The target is a ribosomal protein eL8/eL30/eS12/Gadd45 domain-containing protein from Veillonella.

Target sequence: MEIEVLTSAKKTIGAKQTSKAIMRGEVQMVFVANNSDDRVVLPILELCEKHAVPVNQEHSMEELGKAGKIKVKAAAIGVLR

Starting nanobody, numbered sequentially along the chain: QVQLVETGGGLVQAGGSLRLSCVASGGVDSSYSMGWFRQAPGKERDFVAGIGGLSGRLYYQDSVKGRFTISRDNAKNTVYLQMNSLKPEDTAVYYCKAAEMSRRRRSSPEAVWGRGTLVTVSS

Co-folded model of the target and the binder:
Amino acid sequence: MEIEVLTSAKKTIGAKQTSKAIMRGEVQMVFVANNSDDRVVLPILELCEKHAVPVNQEHSMEELGKAGKIKVKAAAIGVLR
Amino acid sequence: QVQLVETGGGLVQAGGSLRLSCVASGGVDSSYSMGWFRQAPGKERDFVAGIGGLSGRLYYQDSVKGRFTISRDNAKNTVYLQMNSLKPEDTAVYYCKAAEMSRRRRSSPEAVWGRGTLVTVSS
């Protein structure tokens, strides 16, 4: 799934919101920034492994912020079902 | 592509045991996270147990710890759920789920679900 889907997709922005959605089974897949602090992203990656949720980690926080049409950088974006 | 088939469901008395199997086909390997979810009538589909694809870690919902054991035979692309000390509240349709844990793929595949197998635990 390519980053361009974030323009129109239902989504969560940021690590906290995305993690909660994963635990609720609401997430189709997750974009995780490749340049974020490990303390922020490793818990998300573990949740994705636990819940068998696909992950894309090809993009920077800045790229994810732009793709998600937000004014700030994002460590993670969840694509909702 | 990837397909999942669950077997092993059935009717069992409380305190009994069942072993579920999930056979994967279509290119599954050890990089896939695989696990079991269940859905009781009128409830949402809940996580039960899983095996992390990259980590190999085993995960269990608190309510099944000590009673259920997940395992994987990579040569057969099969994931098992051994369910012991079954209770009526374990009654549900059990679904297998698999997803490739992409490290740096051009596109992320979607997760795959099996059709489910019914487990009924009578009192």

All structures and outcomes below are computed predictions, and none has been checked by measurement.

## Mutant 1: S33Y

Binder S33, in CDR1, hydrogen-bonds to the backbone of target E49 and rests against E49 and A52. How does S33Y rate as a change to binding?

Very harmful, the prediction says. The mutant finds no reliable placement on the target, probably because a tyrosine ring cannot fit where serine sits so near the target backbone. The starting design remains the template.

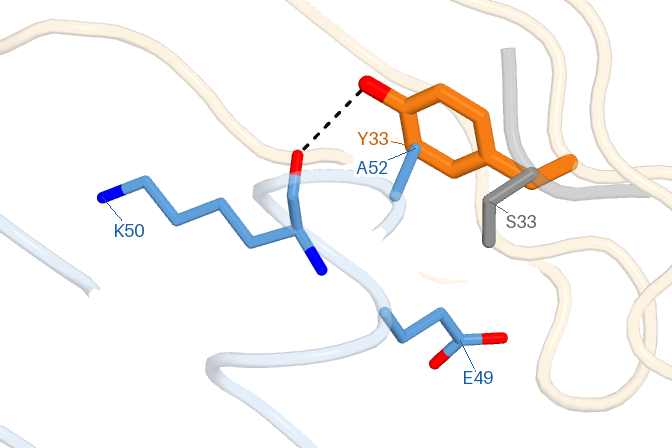
S33Y near target E49, K50 and A52, with the old side chain in gray, the new one in orange and target residues in blue. Here and below, any dashes link polar atoms that lie close in one sampled model; some don't hold up in repeat predictions, and the text doesn't count them.

## Mutant 2: S55T

Binder S55, in CDR2, hydrogen-bonds to target E49 through both backbone and side chain. Does binding get better or worse with S55T?

Better, as modelled. Threonine keeps these bonds and also nestles against E49. Binder G53 and Y59 gain hydrogen bonds to the same glutamate, and binder L54 reaches target L45. The added methyl may settle the loop while the hydroxyl keeps its role. S55T joins the template.

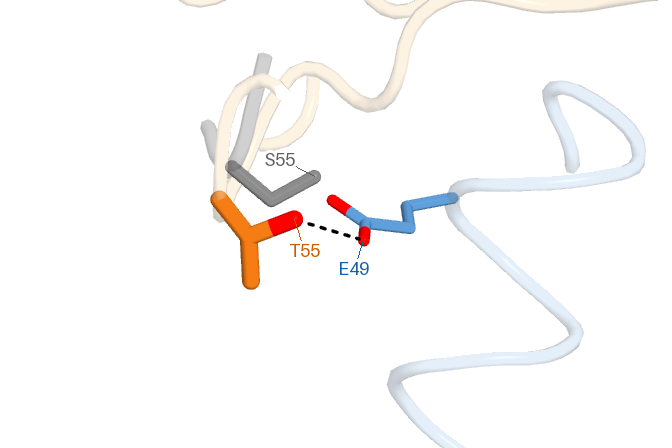
S55T beside target E49.

## Mutant 3: S33F

Binder S33 still lies against target E49 and A52, bonded to the E49 backbone. What happens to predicted affinity with S33F?

It falls sharply, and no dependable binding arrangement emerges. Phenylalanine has no hydroxyl to offer the backbone, and its ring likely crowds the site much as tyrosine's does. The template keeps serine.

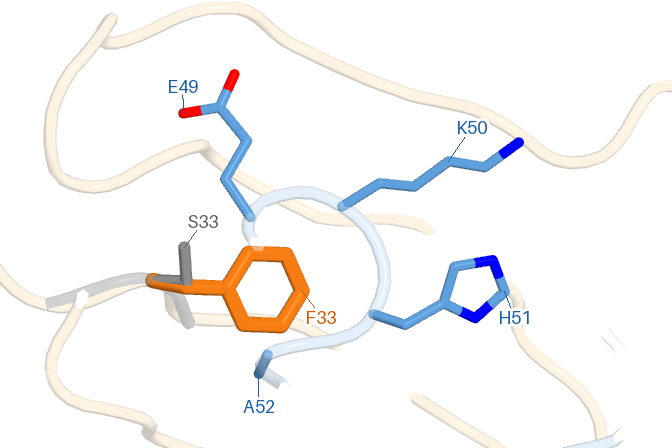
S33F laid onto the template's pose, with target E49, K50, H51 and A52.

## Mutant 4: G52R

Binder G52, in CDR2, only grazes target E49. Is G52R favourable or unfavourable for binding?

Strongly unfavourable, by prediction. The complex can no longer be modelled with confidence. Arginine might seem a natural partner for glutamate, but there is probably no room for it where CDR2 closes around target E49. Glycine stays.

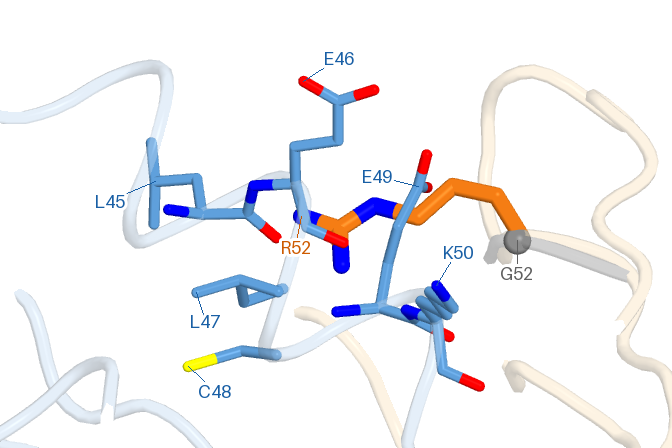
G52R laid onto the template's pose, with target residues L45 through K50.

## Mutant 5: R105Y

Binder R105, in CDR3, makes only glancing contact with target E58. How would you rate the effect of R105Y on binding?

It is predicted to be harmful. The tyrosine holds no lasting contact with the target. Opposite charges attract without touching closely, so losing a positive charge near E58 could be the cause, though the contacts do not establish it. The template is unchanged.

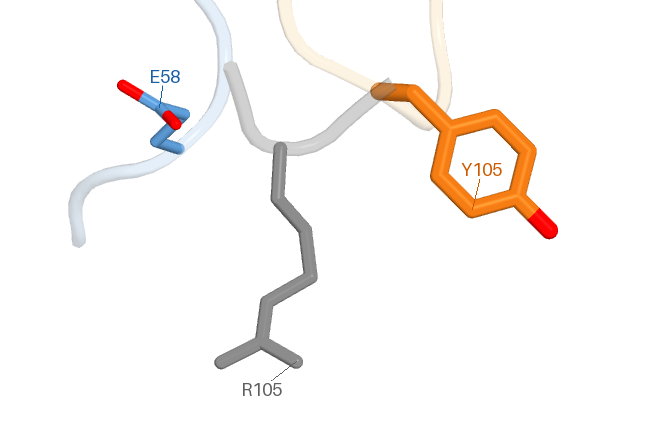
R105Y near target E58.

## Mutant 6: T55V

Binder T55 leans on target E49 and hydrogen-bonds to it through backbone and hydroxyl. Is binding worse or better with T55V?

Much worse, in the model, with no trustworthy pose. Valine has nearly the shape of threonine but carries a methyl in place of the hydroxyl. Since serine and threonine both support the interface, the hydroxyl's bond to E49 looks like the key feature. T55 is retained.

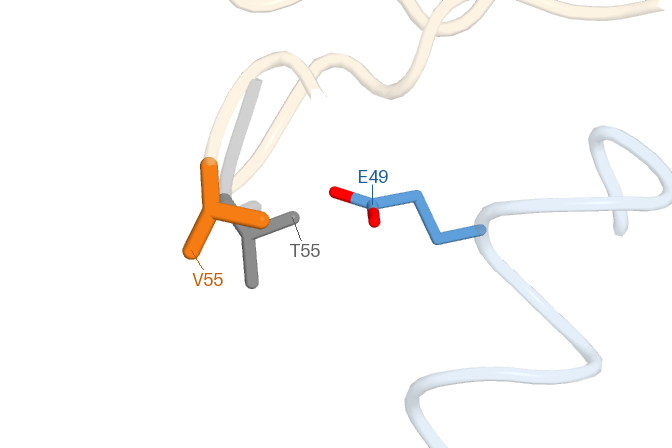
T55V beside target E49.

## Mutant 7: S107N

Binder S107, in CDR3, rests against target M1. How does predicted affinity respond to S107N?

It rises. The asparagine hydrogen-bonds to the target's M1 backbone, E2 and N56, and lies against N56 and E58. Binder R106 and S108 also gain backbone-to-backbone bonds with target Q57 and V55, respectively. The longer amide can both donate and accept hydrogen bonds, which plausibly draws CDR3 onto these target loops. S107N is carried forward with S55T.

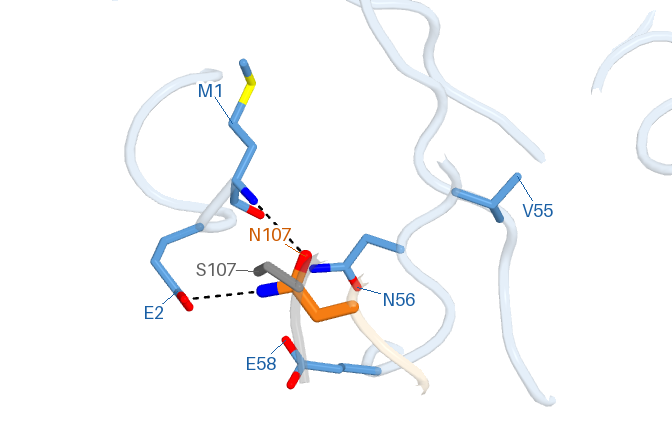
S107N among target M1, E2, V55, N56 and E58.

## Mutant 8: G53N

Binder G53, in CDR2, hydrogen-bonds to target E49 through its backbone. Does G53N favour or disfavour binding?

It is expected to disfavour binding heavily, as the mutant has no convincing position on the target. Asparagine could in principle make the same backbone bond, so the trouble is more likely a lack of space, or a loop shape that needs glycine. The mutation is dropped.

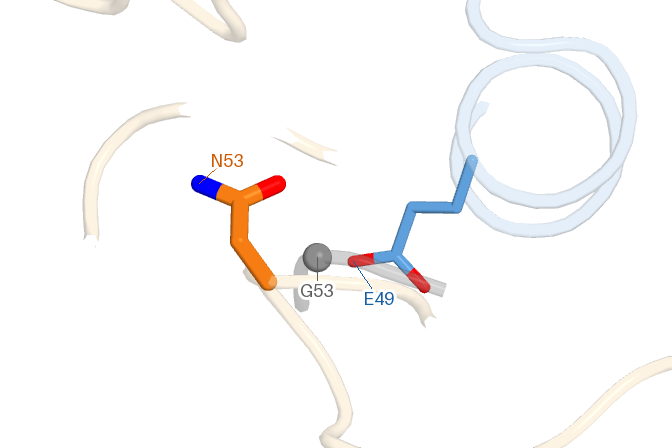
G53N beside target E49.

## Mutant 9: K97Y

Binder K97, at the base of CDR3, hydrogen-bonds to the backbones of target H51 and A52 and touches A52. How does K97Y rate for binding?

Harmful, according to the model. Tyrosine still touches A52 but bonds to target E49 instead, and the binder shifts. Binder S33 trades its original contacts for a bond to the E49 side chain, while binder F37 and R57 reach target A52 and L42. Lysine's amine probably suits the backbone carbonyls at the end of the target helix better than a phenol does. K97 stays.

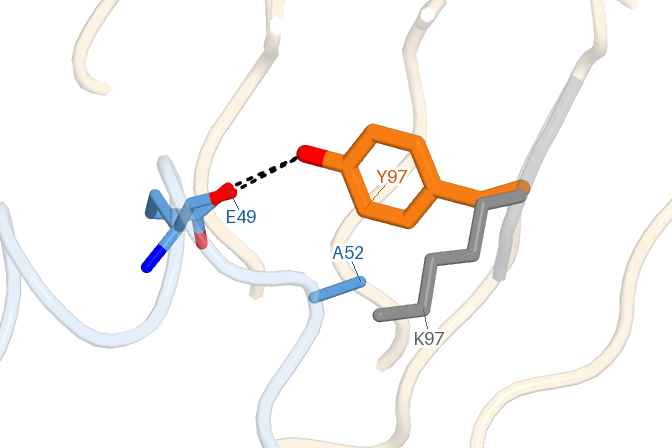
K97Y with target E49 and A52, the old binder laid onto the new pose.

## Mutant 10: G53M

Binder G53 has no side chain and holds target E49 by a backbone bond. Can you tell whether binding to the target gets worse or better with the G53M mutant?

Far worse, by prediction, and again the binder cannot be placed reliably. A flexible nonpolar side chain fares as poorly as the polar asparagine, suggesting that this position depends on glycine's small size or backbone freedom. The template keeps G53.

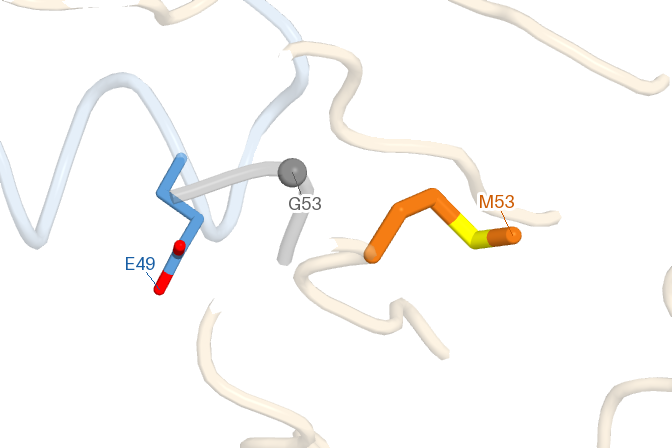
G53M beside target E49.

## Mutant 11: R103G

Binder R103, in CDR3, hydrogen-bonds to target Q57. What does R103G do to predicted affinity?

It drops steeply. Glycine merely brushes target Q57 and E58. Binder R106 loses its backbone bond with Q57, binder N107 its bond to target M1, and binder F47 its contact with target H51, although binder M101 gains target A52 and V53. Replacing an anchoring side chain with flexible glycine likely loosens the whole loop. R103 remains.

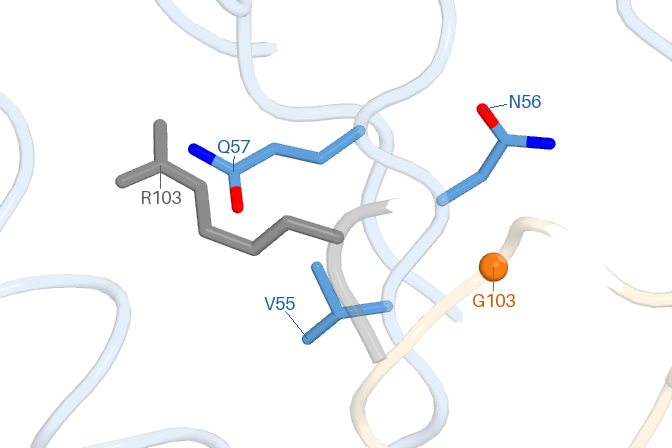
R103G with target V55, N56 and Q57, the old binder laid onto the new pose.

## Mutant 12: G56N

Binder G56, in CDR2, has only marginal contact with target E49. Is G56N favourable or unfavourable?

Unfavourable for predicted binding. The new asparagine finds no steady partner on the target, so the contacts leave the loss unexplained. Glycine may simply suit this turn of CDR2 better, and it stays in the template.

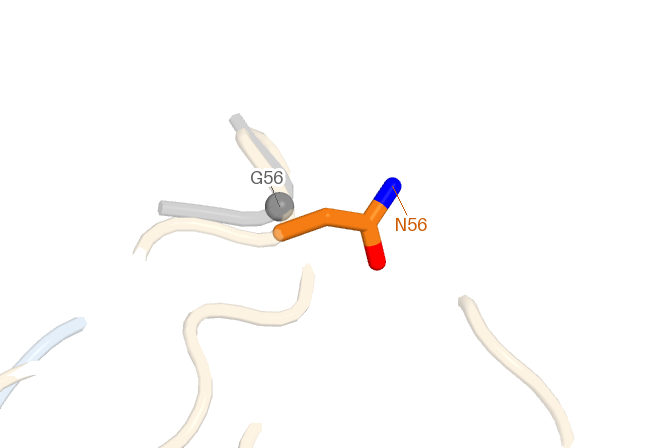
G56N, with no target residue close enough to be drawn.

## Mutant 13: N107L

Binder N107 hydrogen-bonds to target M1, E2 and N56, and sits against N56 and E58. How would you rate N107L?

Harmful to binding, as computed. Leucine makes no persistent target contact. Binder R106 loses its backbone bond with target Q57, and binder S108 comes away from target P54, despite some new contacts from binder M101 and R103. Leucine is close to asparagine in size, so the polar amide is probably what matters. N107 is kept.

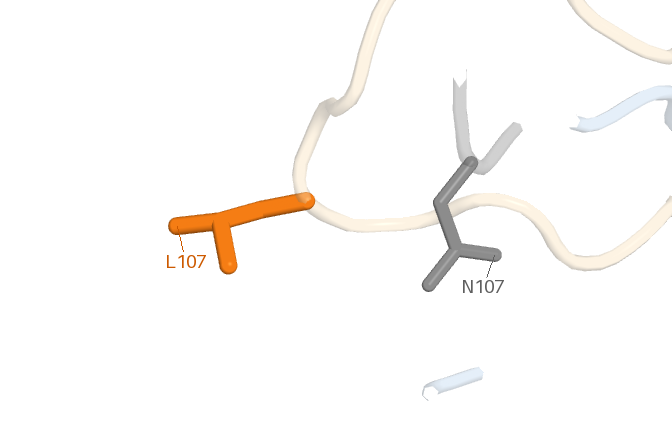
N107L, the old binder laid onto the new pose, with no target residue near enough to draw.

## Mutant 14: S102N/S108T

In CDR3, binder S102 has no stable target contact, while S108 touches target P54 and bonds to the backbone of target V55. Is binding worse or better with S102N/S108T?

Better, the model predicts. N102 only skims target V55, whereas T108 pairs backbones with target M1, contacts M29 and hydrogen-bonds to N56. The loop changes partners: binder R103 and R104 gain bonds to the target Q57 backbone, R106 gives its own up, and N107 lets go of target N56.

Threonine's methyl and hydroxyl seem well matched to a site that is part nonpolar and part polar, but neither mutation is tested alone, so neither can take the credit. Both join the template.

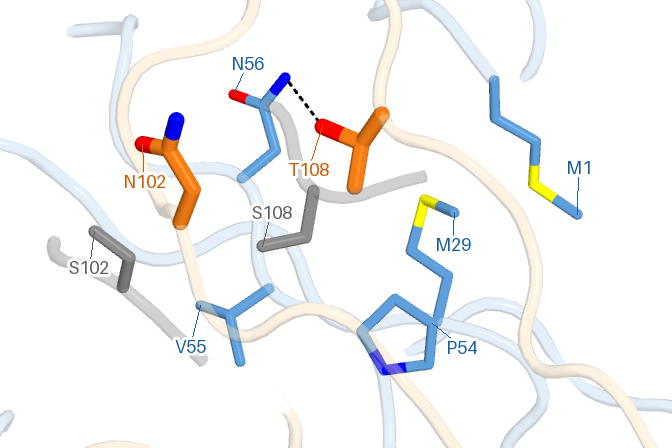
S102N/S108T with target M1, M29, P54, V55 and N56.

## Mutant 15: E100R

Binder E100, in CDR3, scarcely reaches target P54. How does predicted affinity change with E100R?

It falls a long way. R100 pairs backbones with target V55, and other contacts appear, but binder S33 and K97 lose their bonds to the backbones of target E49 and H51. Reversing the charge in an arginine-rich loop may rearrange it at the expense of those anchors. E100 stays.

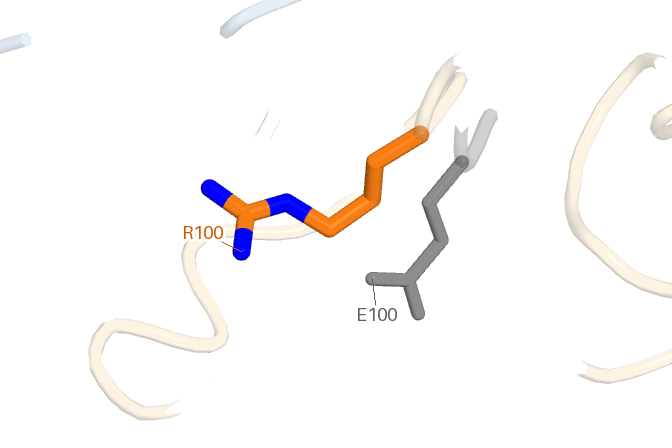
E100R, with no target residue close enough to be shown.

## Mutant 16: R103Y

Binder R103 now lies along target L45 and V55, and bonds to target Q57 through both backbone and side chain. Is R103Y favourable or unfavourable for binding?

Unfavourable, as modelled. Tyrosine preserves the nonpolar contacts and backbone pairing but lacks the side-chain bond to Q57. In CDR2, binder L54 parts from target L45, and binder Y59 from target E49. The ring apparently replaces arginine's hydrocarbon stem but not its charged, hydrogen-bonding tip. The template keeps arginine.

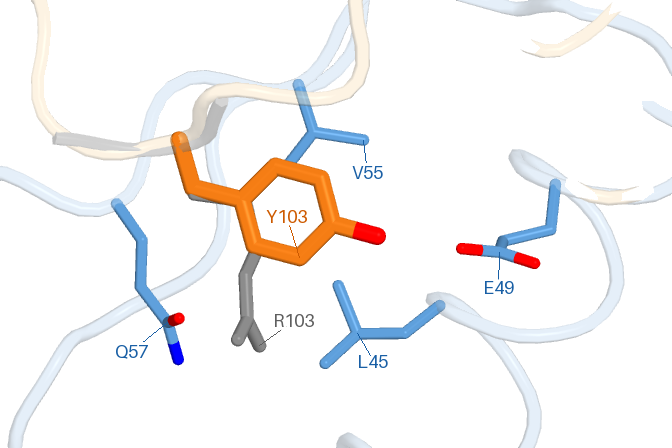
R103Y among target L45, E49, V55 and Q57.

## Mutant 17: T108V

Binder T108 pairs backbones with target M1, touches M29 and hydrogen-bonds to N56. How does T108V rate as a change to binding?

Severely harmful, by prediction. Valine keeps no lasting hold on the target. Binder residues A99 to M101 gain contacts around target V53 and V55, but binder S33 comes away from target E49 and A52. Because valine mimics threonine's shape, the missing hydroxyl is the likely cause. T108 is retained.

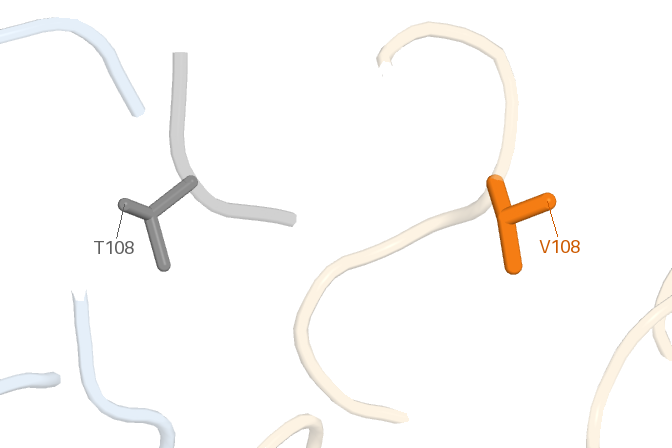
T108V, the old binder laid onto the new pose, with no target residue near enough to draw.

## Mutant 18: R103H/T108F

Binder R103 engages target L45, V55 and Q57, while binder T108 engages target M1, M29 and N56. Does binding get worse or better with R103H/T108F?

It is predicted to get much worse. Histidine makes only faint contact with target V55, N56 and E58, and phenylalanine just rests on M1. Binder R104 and R105 lose bonds to target Q57 and N56, and binder R106 loses its salt bridge with target E2. The segment probably loses polar anchors at both ends, though each mutation's share is unknown. Neither is kept.

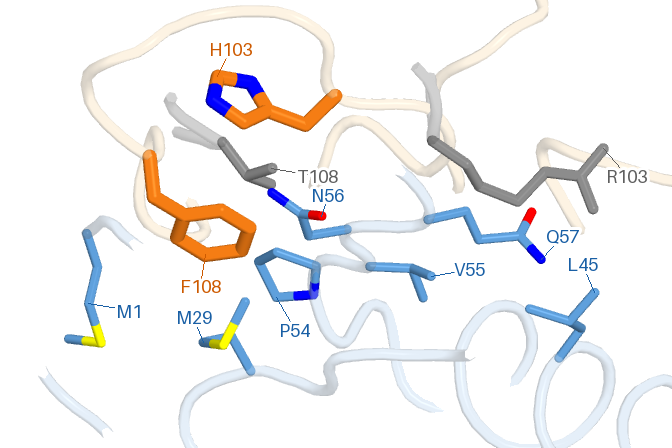
R103H/T108F with target M1, M29, L45, P54, V55, N56 and Q57.

## Mutant 19: S33T

Binder S33 bonds to the target E49 backbone and fits against E49 and A52. What change in predicted affinity follows S33T?

It falls, though less than with the aromatic residues. Threonine keeps the A52 contact but loses E49, and binder L54 separates from target L45. Even an extra methyl seems enough to displace the hydroxyl in this tight spot. Serine stays.

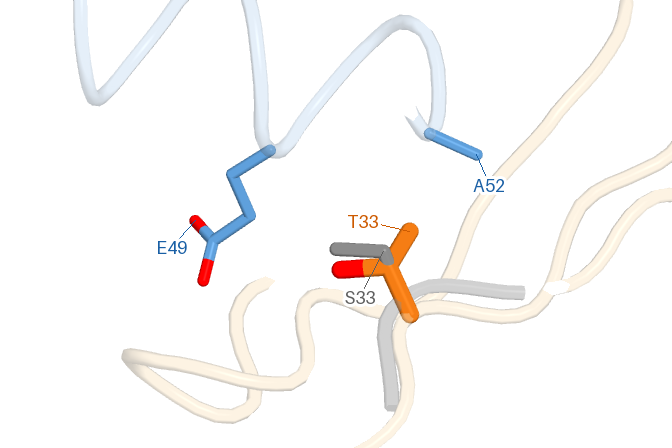
S33T beside target E49 and A52.

## What this target wants

The best design carries S55T/S102N/S107N/S108T. It is predicted to bind far better than the starting nanobody, and its interface is modelled with confidence.

Final sequence: QVQLVETGGGLVQAGGSLRLSCVASGGVDSSYSMGWFRQAPGKERDFVAGIGGLTGRLYYQDSVKGRFTISRDNAKNTVYLQMNSLKPEDTAVYYCKAAEMNRRRRNTPEAVWGRGTLVTVSS

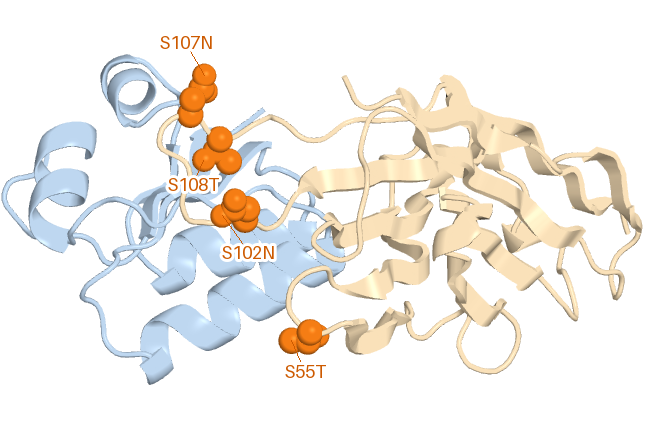
The whole final complex, with the target in pale blue, the binder in pale orange and side chains that differ from the start as orange spheres.

The predictions favour a binder that surrounds target E49 with closely fitted hydrogen-bond donors. That means serine at binder position 33, a hydroxyl at 55, preferably threonine, and glycines at 52, 53 and 56, with L54 and Y59 alongside. Binder K97 suits the backbone at the end of the target helix. Nearby, binder R57 pairs with target E46, binder F37 and F47 cover target H51, and binder A99 and A111 meet target P54, although no mutant tests these positions.

Along the target's N-terminus and its V55 to E58 loop, the predictions favour a polar CDR3: arginine at 103, asparagine at 107 and threonine at 108, the last introduced together with N102. They also prefer E100 and R105 to the replacements tried.

They argue against adding bulk at binder position 33 or the CDR2 glycines, and against nonpolar look-alikes at 55, 107 and 108. Also to be avoided are mutations that gain new contacts while pulling binder S33 or K97 off the target backbone.